Engineer: The target is an LprI (lysozyme inhibitor) N-terminal domain-containing protein from Sphingomonadales: MSHTRILPAALLLGLGVCYTASAASEAPQAKVSPSFNCAKARAGSIDKVICASPELSQLDRDMDEDYMRAMAETPRAMWPDILAEQREFIRSRNKCMGIKKQRHHCIAFAYESRIQRLADWIDGSWQE

The starting design is a 63-residue minibinder: NKKNRSLPYFLFLGFMKVYERTRKEFRAEAAARGGGPEAEEEEDELADSMFEEFPELAKKILA

Modelled complex:
């Protein structure tokens, strides 16, 4: 009864399903997702704008990873400061939605500058 | 030069505060004149013009 659950031939043909990574091209031009769920992004929101842009999605992903690392590399006594900075970043980034022609550039600059600031949190330069 | 890495971010924050204040003042004046599509277009042009200059300013400060 249970012998039908095991395929003896699978042991002999270890490549039967082609586990080879030769065509595992999940990375070369893979779509980049931001740090949040795009299916929940509301129409007219900045989240929708970020989701529609591979560049902005990548910047959001990179910034979020650096934010989490900044928390991990900084003493817990400073976490309220990092959190307050992150909230101010979000508020300032969201003001870019009031711009029409330069909106994308405004959002990209917000993220790029935030990433540079987070690098100072990560390596301890924030004390200077 | 680690000390200058944070400067573009703090300039961005300051710029966005001035930018939002300027827009609020413009909107209040436009509303006093009746508002409308022309006032909205002027506000959009102001916003785009202010932000067009910011990246070059930040670059000069970092240089």
């Amino acid at each position: 009864m249970s012998h039908t659950r095991i395929l003896p031939a699978a042991l002999l043909l270890g490549l039967g399903v082609c586990y080879t990574a030769s065509a595992a091209s999940e990375a070369p031009q893979a779509k980049v997702s931001p740090s949040f769920n795009c299916a929940k992004a509301r129409a007219g929101s900045i989240d929708k704008v970020i989701c529609a842009s591979p560049e902005l999605s990548q910047l959001d992903r990179d910034m979020d990873e650096d934010y989490m690392r900044a928390m991990a590399e900084t003493p817990r006594a400073m976490w309220p400061d990092i959190l307050a900075e992150q909230r101010e970043f979000i508020r300032s980034r969201n003001k870019c939605m009031g711009i029409k022609k330069q909106r994308h550039h405004c959002i990209a600059f917000a993220y790029e500058s935030r990433i540079q600031r987070l690098a100072d949190w990560i390596d301890g330069s924030w004390q200077e | 030069n680690k000390k200058n890495r944070s400067l573009p971010y703090f300039l961005f924050l300051g710029f966005m505060k001035v930018y939002e204040r300027t827009r609020k003042e413009f909107r209040a004046e436009a509303a006093a004149r009746g508002g409308g599509p022309e006032a909205e277009e002027e506000e959009d042009e102001l916003a785009d013009s202010m932000f067009e200059e910011f990246p070059e300013l930040a670059k000069k400060i970092l240089a």

How does it sit?

Analyst: All structures and binding changes here are computed predictions, not laboratory measurements. The binder's first helix lays Tyr9, Phe12 and Met16 against a helical target surface that includes Phe89, Cys96 and Phe109. At one end, the binder's Arg5 and Ser6 meet target Asp120. Its second helix brings Asp44, Asp48 and Phe51 to the target's loop from Ile99 to Gln102. Every residue numbered 85 or higher belongs to the target.

Engineer: That design is our first reference. Claim: changing serine 6 to phenylalanine, proline 8 to glutamine and aspartate 44 to glutamate makes a better binder. Agree or disagree?

Analyst: Disagree; it is predicted to bind far worse. Ser6 hydrogen-bonds to Arg117 and Asp120, whereas Phe6 only rests against Arg117. Gln8 adds a hydrogen bond to Ser113, and Glu44 keeps the salt bridge to Lys100. A bulky ring may suit the charged site poorly, but the three effects cannot be separated.

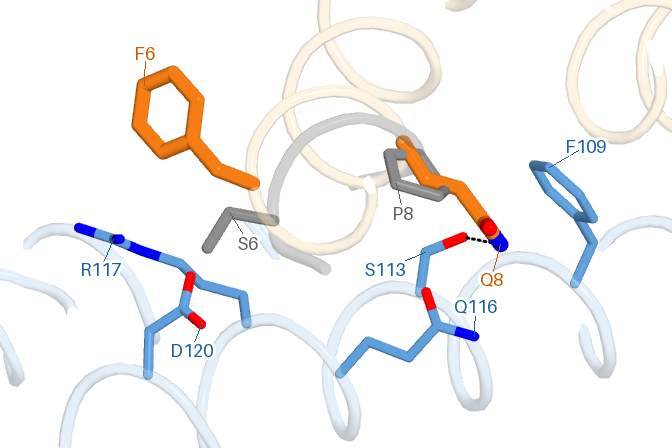
Serine 6 to phenylalanine and proline 8 to glutamine, with old side chains gray, new ones orange, and target residues including Ser113, Arg117 and Asp120 blue. Throughout, dashed lines are the polar contacts of just the one model drawn; the description keeps to bonds found in a majority of the models.

Engineer: Does tyrosine 19 to leucine favor binding or disfavor it?

Analyst: It favors predicted binding, and this mutant becomes the reference. Both side chains lie against Ile99, while Phe12 gains contact with Cys106 and Arg23 stops packing against Gly98. Leucine may be a neater nonpolar partner for isoleucine.

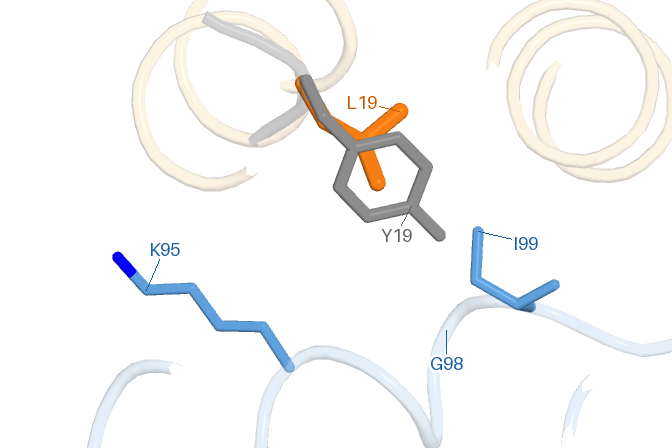
Tyrosine 19 to leucine, with target Lys95, Gly98 and Ile99.

Engineer: Does glutamate 20 to tryptophan push affinity up or down?

Analyst: Neither direction, as modelled, so the reference stays. A salt bridge to Lys95 gives way to packing against the same lysine, perhaps an even trade.

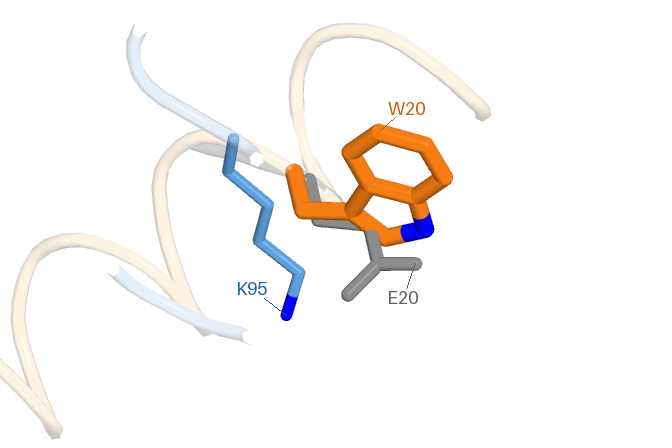
Glutamate 20 to tryptophan, beside target Lys95.

Engineer: Evaluate the combined effect of lysine 2 to glutamate, lysine 17 to methionine and glutamate 52 to asparagine.

Analyst: Predicted affinity decreases, and none is kept. Position 2 loses its glancing contacts with Asp120, Ser125 and Glu128, and Met17 cannot make Lys17's salt bridge to Glu88. Asn52 gains a hydrogen bond to Gln102. Removing two positive charges near acidic target residues may outweigh that gain.

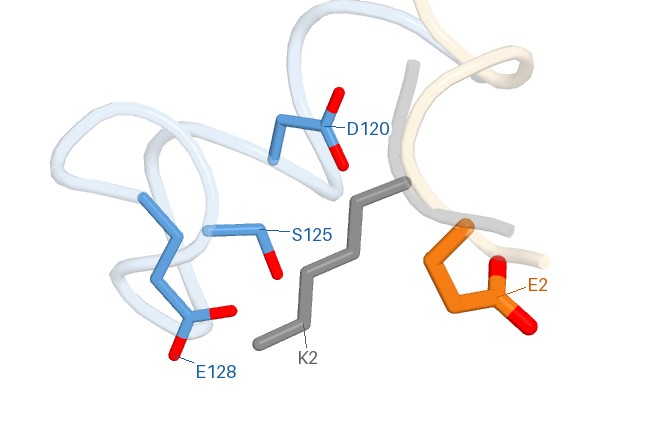
Lysine 2 to glutamate, with target Asp120, Ser125 and Glu128.

Engineer: Predict the direction in which phenylalanine 51 to tyrosine shifts affinity.

Analyst: Upward; affinity is expected to rise, making this the new reference. The ring still nestles among Ile99, Gln102, His105 and Cys106, and tyrosine adds a hydrogen bond to His105. The likely benefit is a polar contact gained without sacrificing packing.

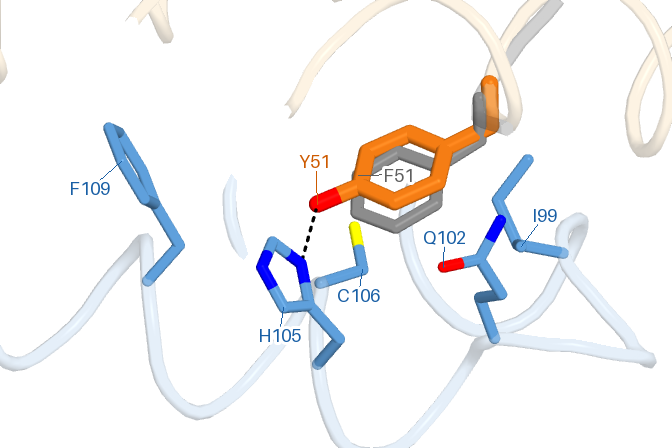
Phenylalanine 51 to tyrosine near target Ile99, Gln102, His105 and Cys106, with the old binder laid onto the new pose.

Engineer: Claim: the serine 6 to glutamate mutant binds better than the reference. Agree or disagree?

Analyst: Disagree; predicted binding is far worse, so serine stays. The mutant cannot be placed reliably on the target, leaving its contacts unknown. Serine bonds to Arg117 and Asp120, and a longer, negative side chain could crowd that site or repel the aspartate.

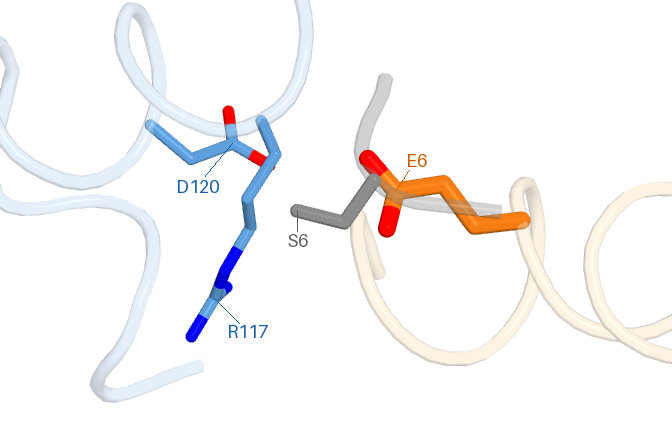
Serine 6 to glutamate, overlaid on the earlier design's pose beside target Arg117 and Asp120.

Engineer: Is aspartate 44 to asparagine favorable or unfavorable?

Analyst: Neither, by the prediction, and it is not adopted. Asn44 loses both the packing and the salt bridge with Lys100, suggesting that this pairing contributes little.

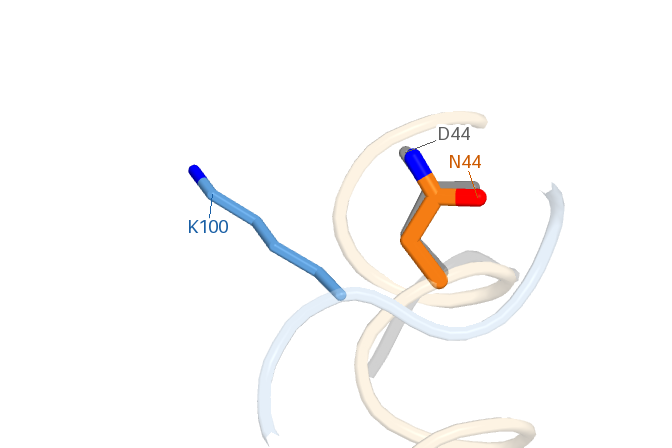
Aspartate 44 to asparagine, with target Lys100.

Engineer: In your opinion, does serine 6 to aspartate move affinity up or down?

Analyst: Far down, as computed, so it is dropped. Asp6 holds no lasting contact, and neighboring Arg5 loses its packing against Gln116, Ala119 and Asp120. Since even a short acid fares badly, the site seems to prefer something both small and uncharged.

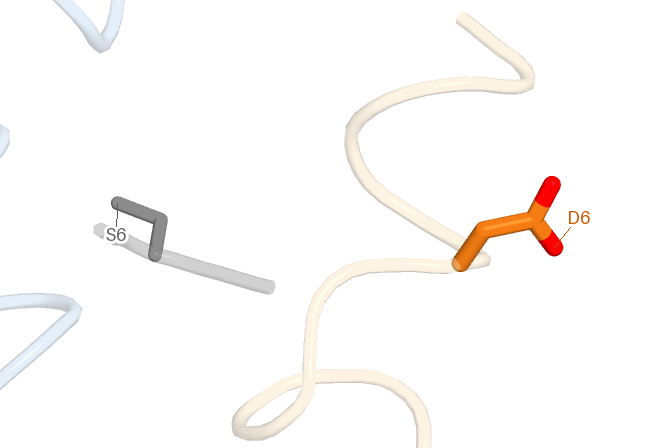
Serine 6 to aspartate, with the old binder laid onto the new pose and no target residue near enough to draw.

Engineer: Evaluate tyrosine 9 to phenylalanine, phenylalanine 10 to arginine and proline 55 to methionine together.

Analyst: Predicted affinity increases, and all three enter the reference. Phe9 gives up a hydrogen bond to the Glu85 backbone but remains against Phe89, Ser113, Arg114 and Arg117. Met55 keeps the His105 contact and also reaches Phe109. Arg10 replaces packing against Arg117 with a nearby like charge, normally a liability. Extra nonpolar contact may compensate, though no single replacement can take the credit.

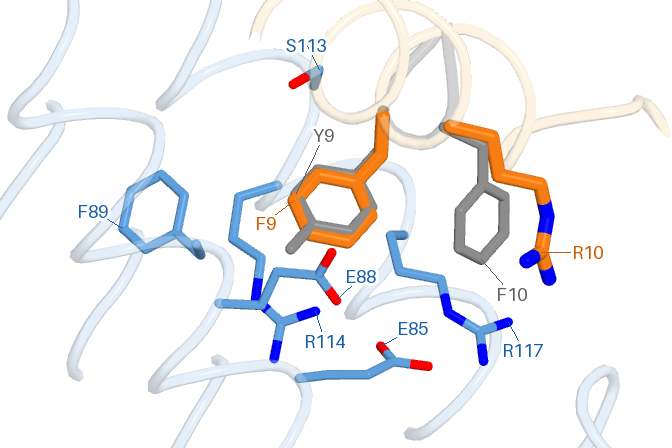
Tyrosine 9 to phenylalanine and phenylalanine 10 to arginine, with target Glu85, Phe89, Arg114 and Arg117.

Engineer: Predict the shift from arginine 10 to histidine, lysine 17 to isoleucine and glutamate 20 to proline.

Analyst: Downward; affinity is expected to drop steeply, and the reference stands. No trustworthy bound arrangement emerges. The replacements remove the charges that pair with Glu88 and Lys95, and proline may disrupt the first helix. Tryptophan is tolerated at position 20, so losing that salt bridge alone is an unlikely explanation.

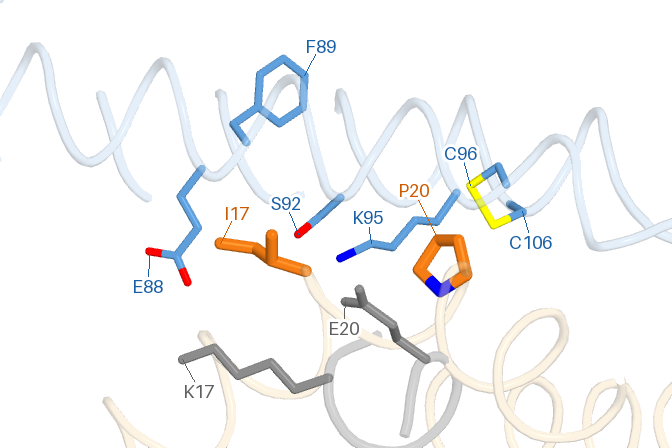
Lysine 17 to isoleucine and glutamate 20 to proline, overlaid on the earlier pose with target Glu88, Ser92 and Lys95.

Engineer: Claim: phenylalanine 12 to valine improves binding. Agree or disagree?

Analyst: Disagree; predicted binding is about equal, and Phe12 stays. Valine still touches Phe109 and Ala110 but no longer reaches Ser92, Arg93 or Cys96. Ser6's hydrogen bonds also disappear. The contacts do not explain why these losses cost so little.

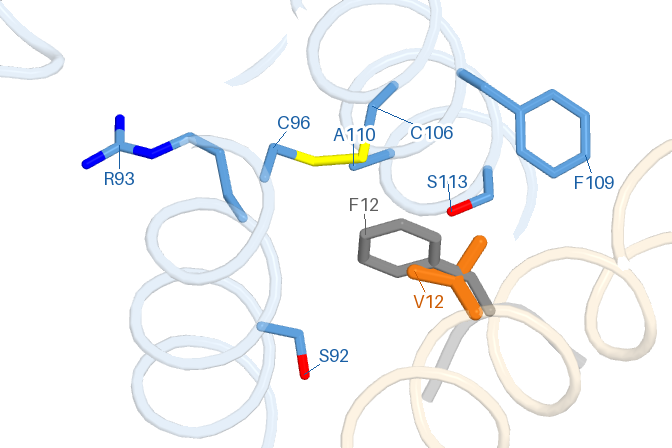
Phenylalanine 12 to valine, among target Ser92, Arg93, Cys96, Phe109 and Ala110.

Engineer: Do phenylalanine 12 to tyrosine, aspartate 44 to glutamate and phenylalanine 54 to isoleucine favor binding or disfavor it?

Analyst: They disfavor it in the prediction and are discarded. Tyr12 gains a hydrogen bond to the Cys106 backbone but leaves Arg93 and Cys96. Glu44 only grazes Lys100, Ile54 loses Phe109, and Ser6 loses its bonds. The accumulated losses may be responsible.

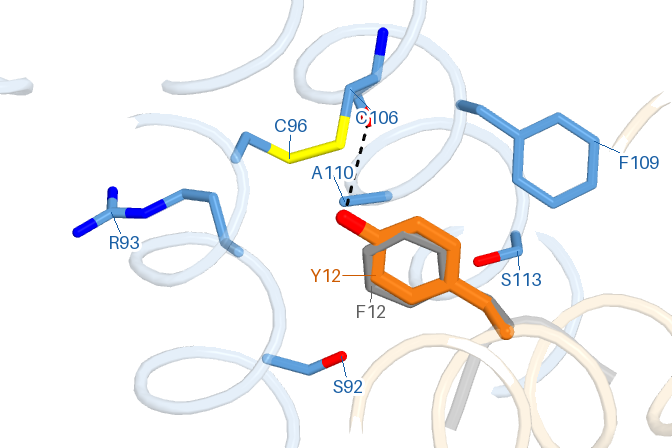
Phenylalanine 12 to tyrosine, with target Ser92, Cys106, Phe109 and Ala110.

Engineer: Would phenylalanine 12 to isoleucine, arginine 23 to glutamate and aspartate 48 to glycine push affinity up or down?

Analyst: Sharply down, as modelled, so none carries forward. This mutant's placement is too uncertain to describe. In the reference, Arg23 hydrogen-bonds to the backbone of Gly98, and Asp48 to that of Lys100 and Lys101. Given that valine is tolerated at position 12, I suspect a lost grip on that region, or glycine loosening the second helix.

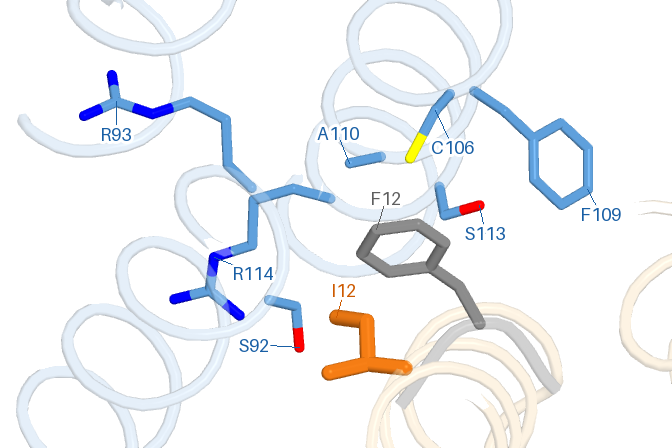
Phenylalanine 12 to isoleucine, overlaid on the earlier pose with target Ser92, Arg93, Phe109 and Ala110.

Engineer: Evaluate proline 8 to arginine, methionine 55 to leucine and glutamate 56 to lysine.

Analyst: There is no discernible effect on predicted affinity, so the reference holds. Arg8 adds contact with Phe109 and a salt bridge to Glu112, while Lys2 loses its bridge to Glu128. Leu55 covers His105 and Phe109 as methionine does, and position 56 has no lasting target contact either way.

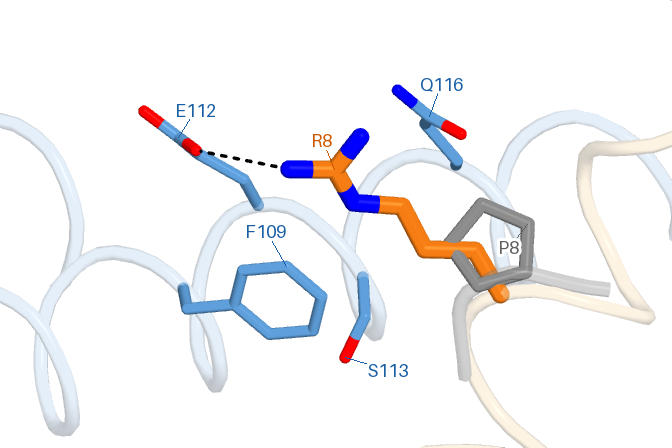
Proline 8 to arginine, with target Phe109, Glu112, Ser113 and Gln116.

Engineer: Predict the direction for proline 8 to arginine alone.

Analyst: Neither direction; computed affinity is about unchanged, and proline remains. Arg8 again pairs with Glu112 and here also hydrogen-bonds to Ser113, while Lys2 switches from Glu128 to Asp123. The new bonds may only repay the cost of taking these polar groups out of water.

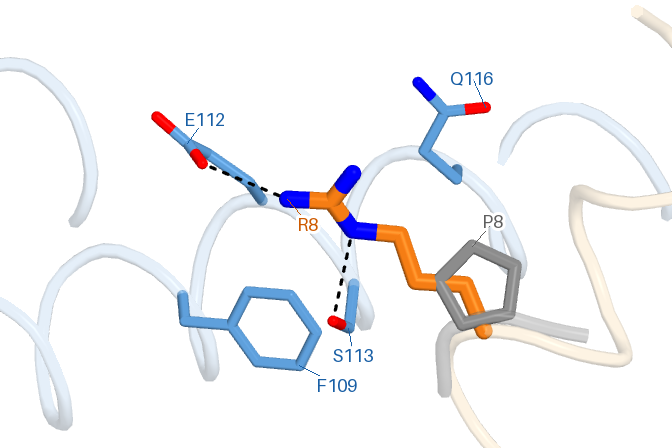
Proline 8 to arginine, beside target Phe109, Glu112 and Ser113.

Engineer: Claim: the phenylalanine 54 to tryptophan mutant is a better binder. Agree or disagree?

Analyst: Disagree; it is predicted to be roughly level and is not retained. Either ring leans on Phe109, and the larger one finds no additional partner.

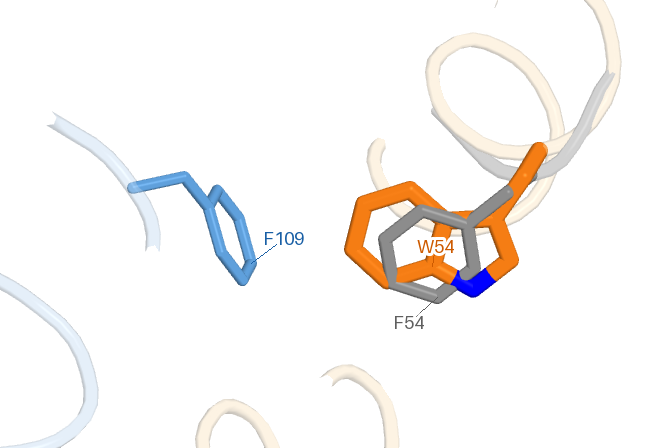
Phenylalanine 54 to tryptophan, beside target Phe109.

Engineer: Does phenylalanine 9 to aspartate favor or disfavor binding?

Analyst: Neither, it seems from the prediction, so Phe9 stays. Aspartate loses Phe89 but forms a salt bridge with Arg114, and Arg10 no longer sits close to Arg117. Better charge matching may offset the missing ring.

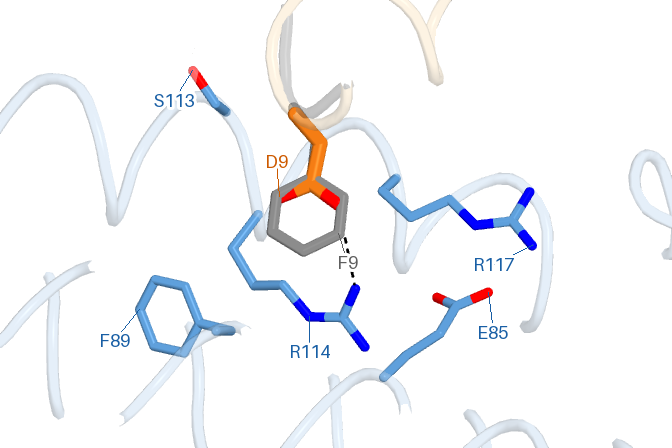
Phenylalanine 9 to aspartate, with target Phe89, Ser113, Arg114 and Arg117.

Engineer: Which design comes out best overall?

Analyst: The one carrying tyrosine 9 to phenylalanine, phenylalanine 10 to arginine, tyrosine 19 to leucine, phenylalanine 51 to tyrosine and proline 55 to methionine. It is predicted to bind far better than the start, with a confidently modelled interface.

Its sequence is: NKKNRSLPFRLFLGFMKVLERTRKEFRAEAAARGGGPEAEEEEDELADSMYEEFMELAKKILA

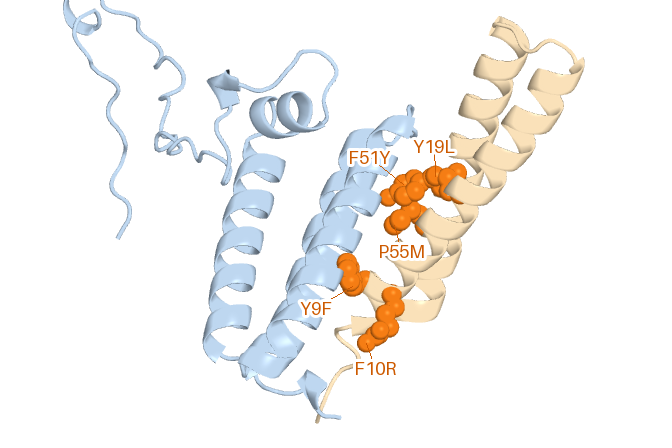
The whole final complex, with the target pale blue, the binder pale orange, and side chains that differ from the start as orange spheres.

Engineer: What does this target want from a binder?

Analyst: The predictions favor a nonpolar face against the target's helices, with Phe9, Phe12 and Met16 on the first helix and Phe54 and Met55 meeting Phe109 from the second. There is latitude: aspartate serves at position 9, valine at 12 and tryptophan at 54. The two individually supported gains are leucine at 19 and tyrosine at 51, which both packs and hydrogen-bonds to His105.

Around that face, the favored design keeps small, neutral Ser6 beside Arg117 and Asp120, positive Arg5 and Lys17 opposite target acids, and Arg23 and Asp48 bonded to the backbone around the loop. Arg5 is never varied, and the evidence for the last three comes from combined replacements.

Salt bridges are not automatically valuable, since adding one at position 8 or removing one at 44 leaves predicted affinity about level. The predictions argue most clearly against an acid at position 6. More tentatively, they discourage a bulky ring there, removing lysines that face acids, and putting proline at 20 or glycine at 48 within the helices.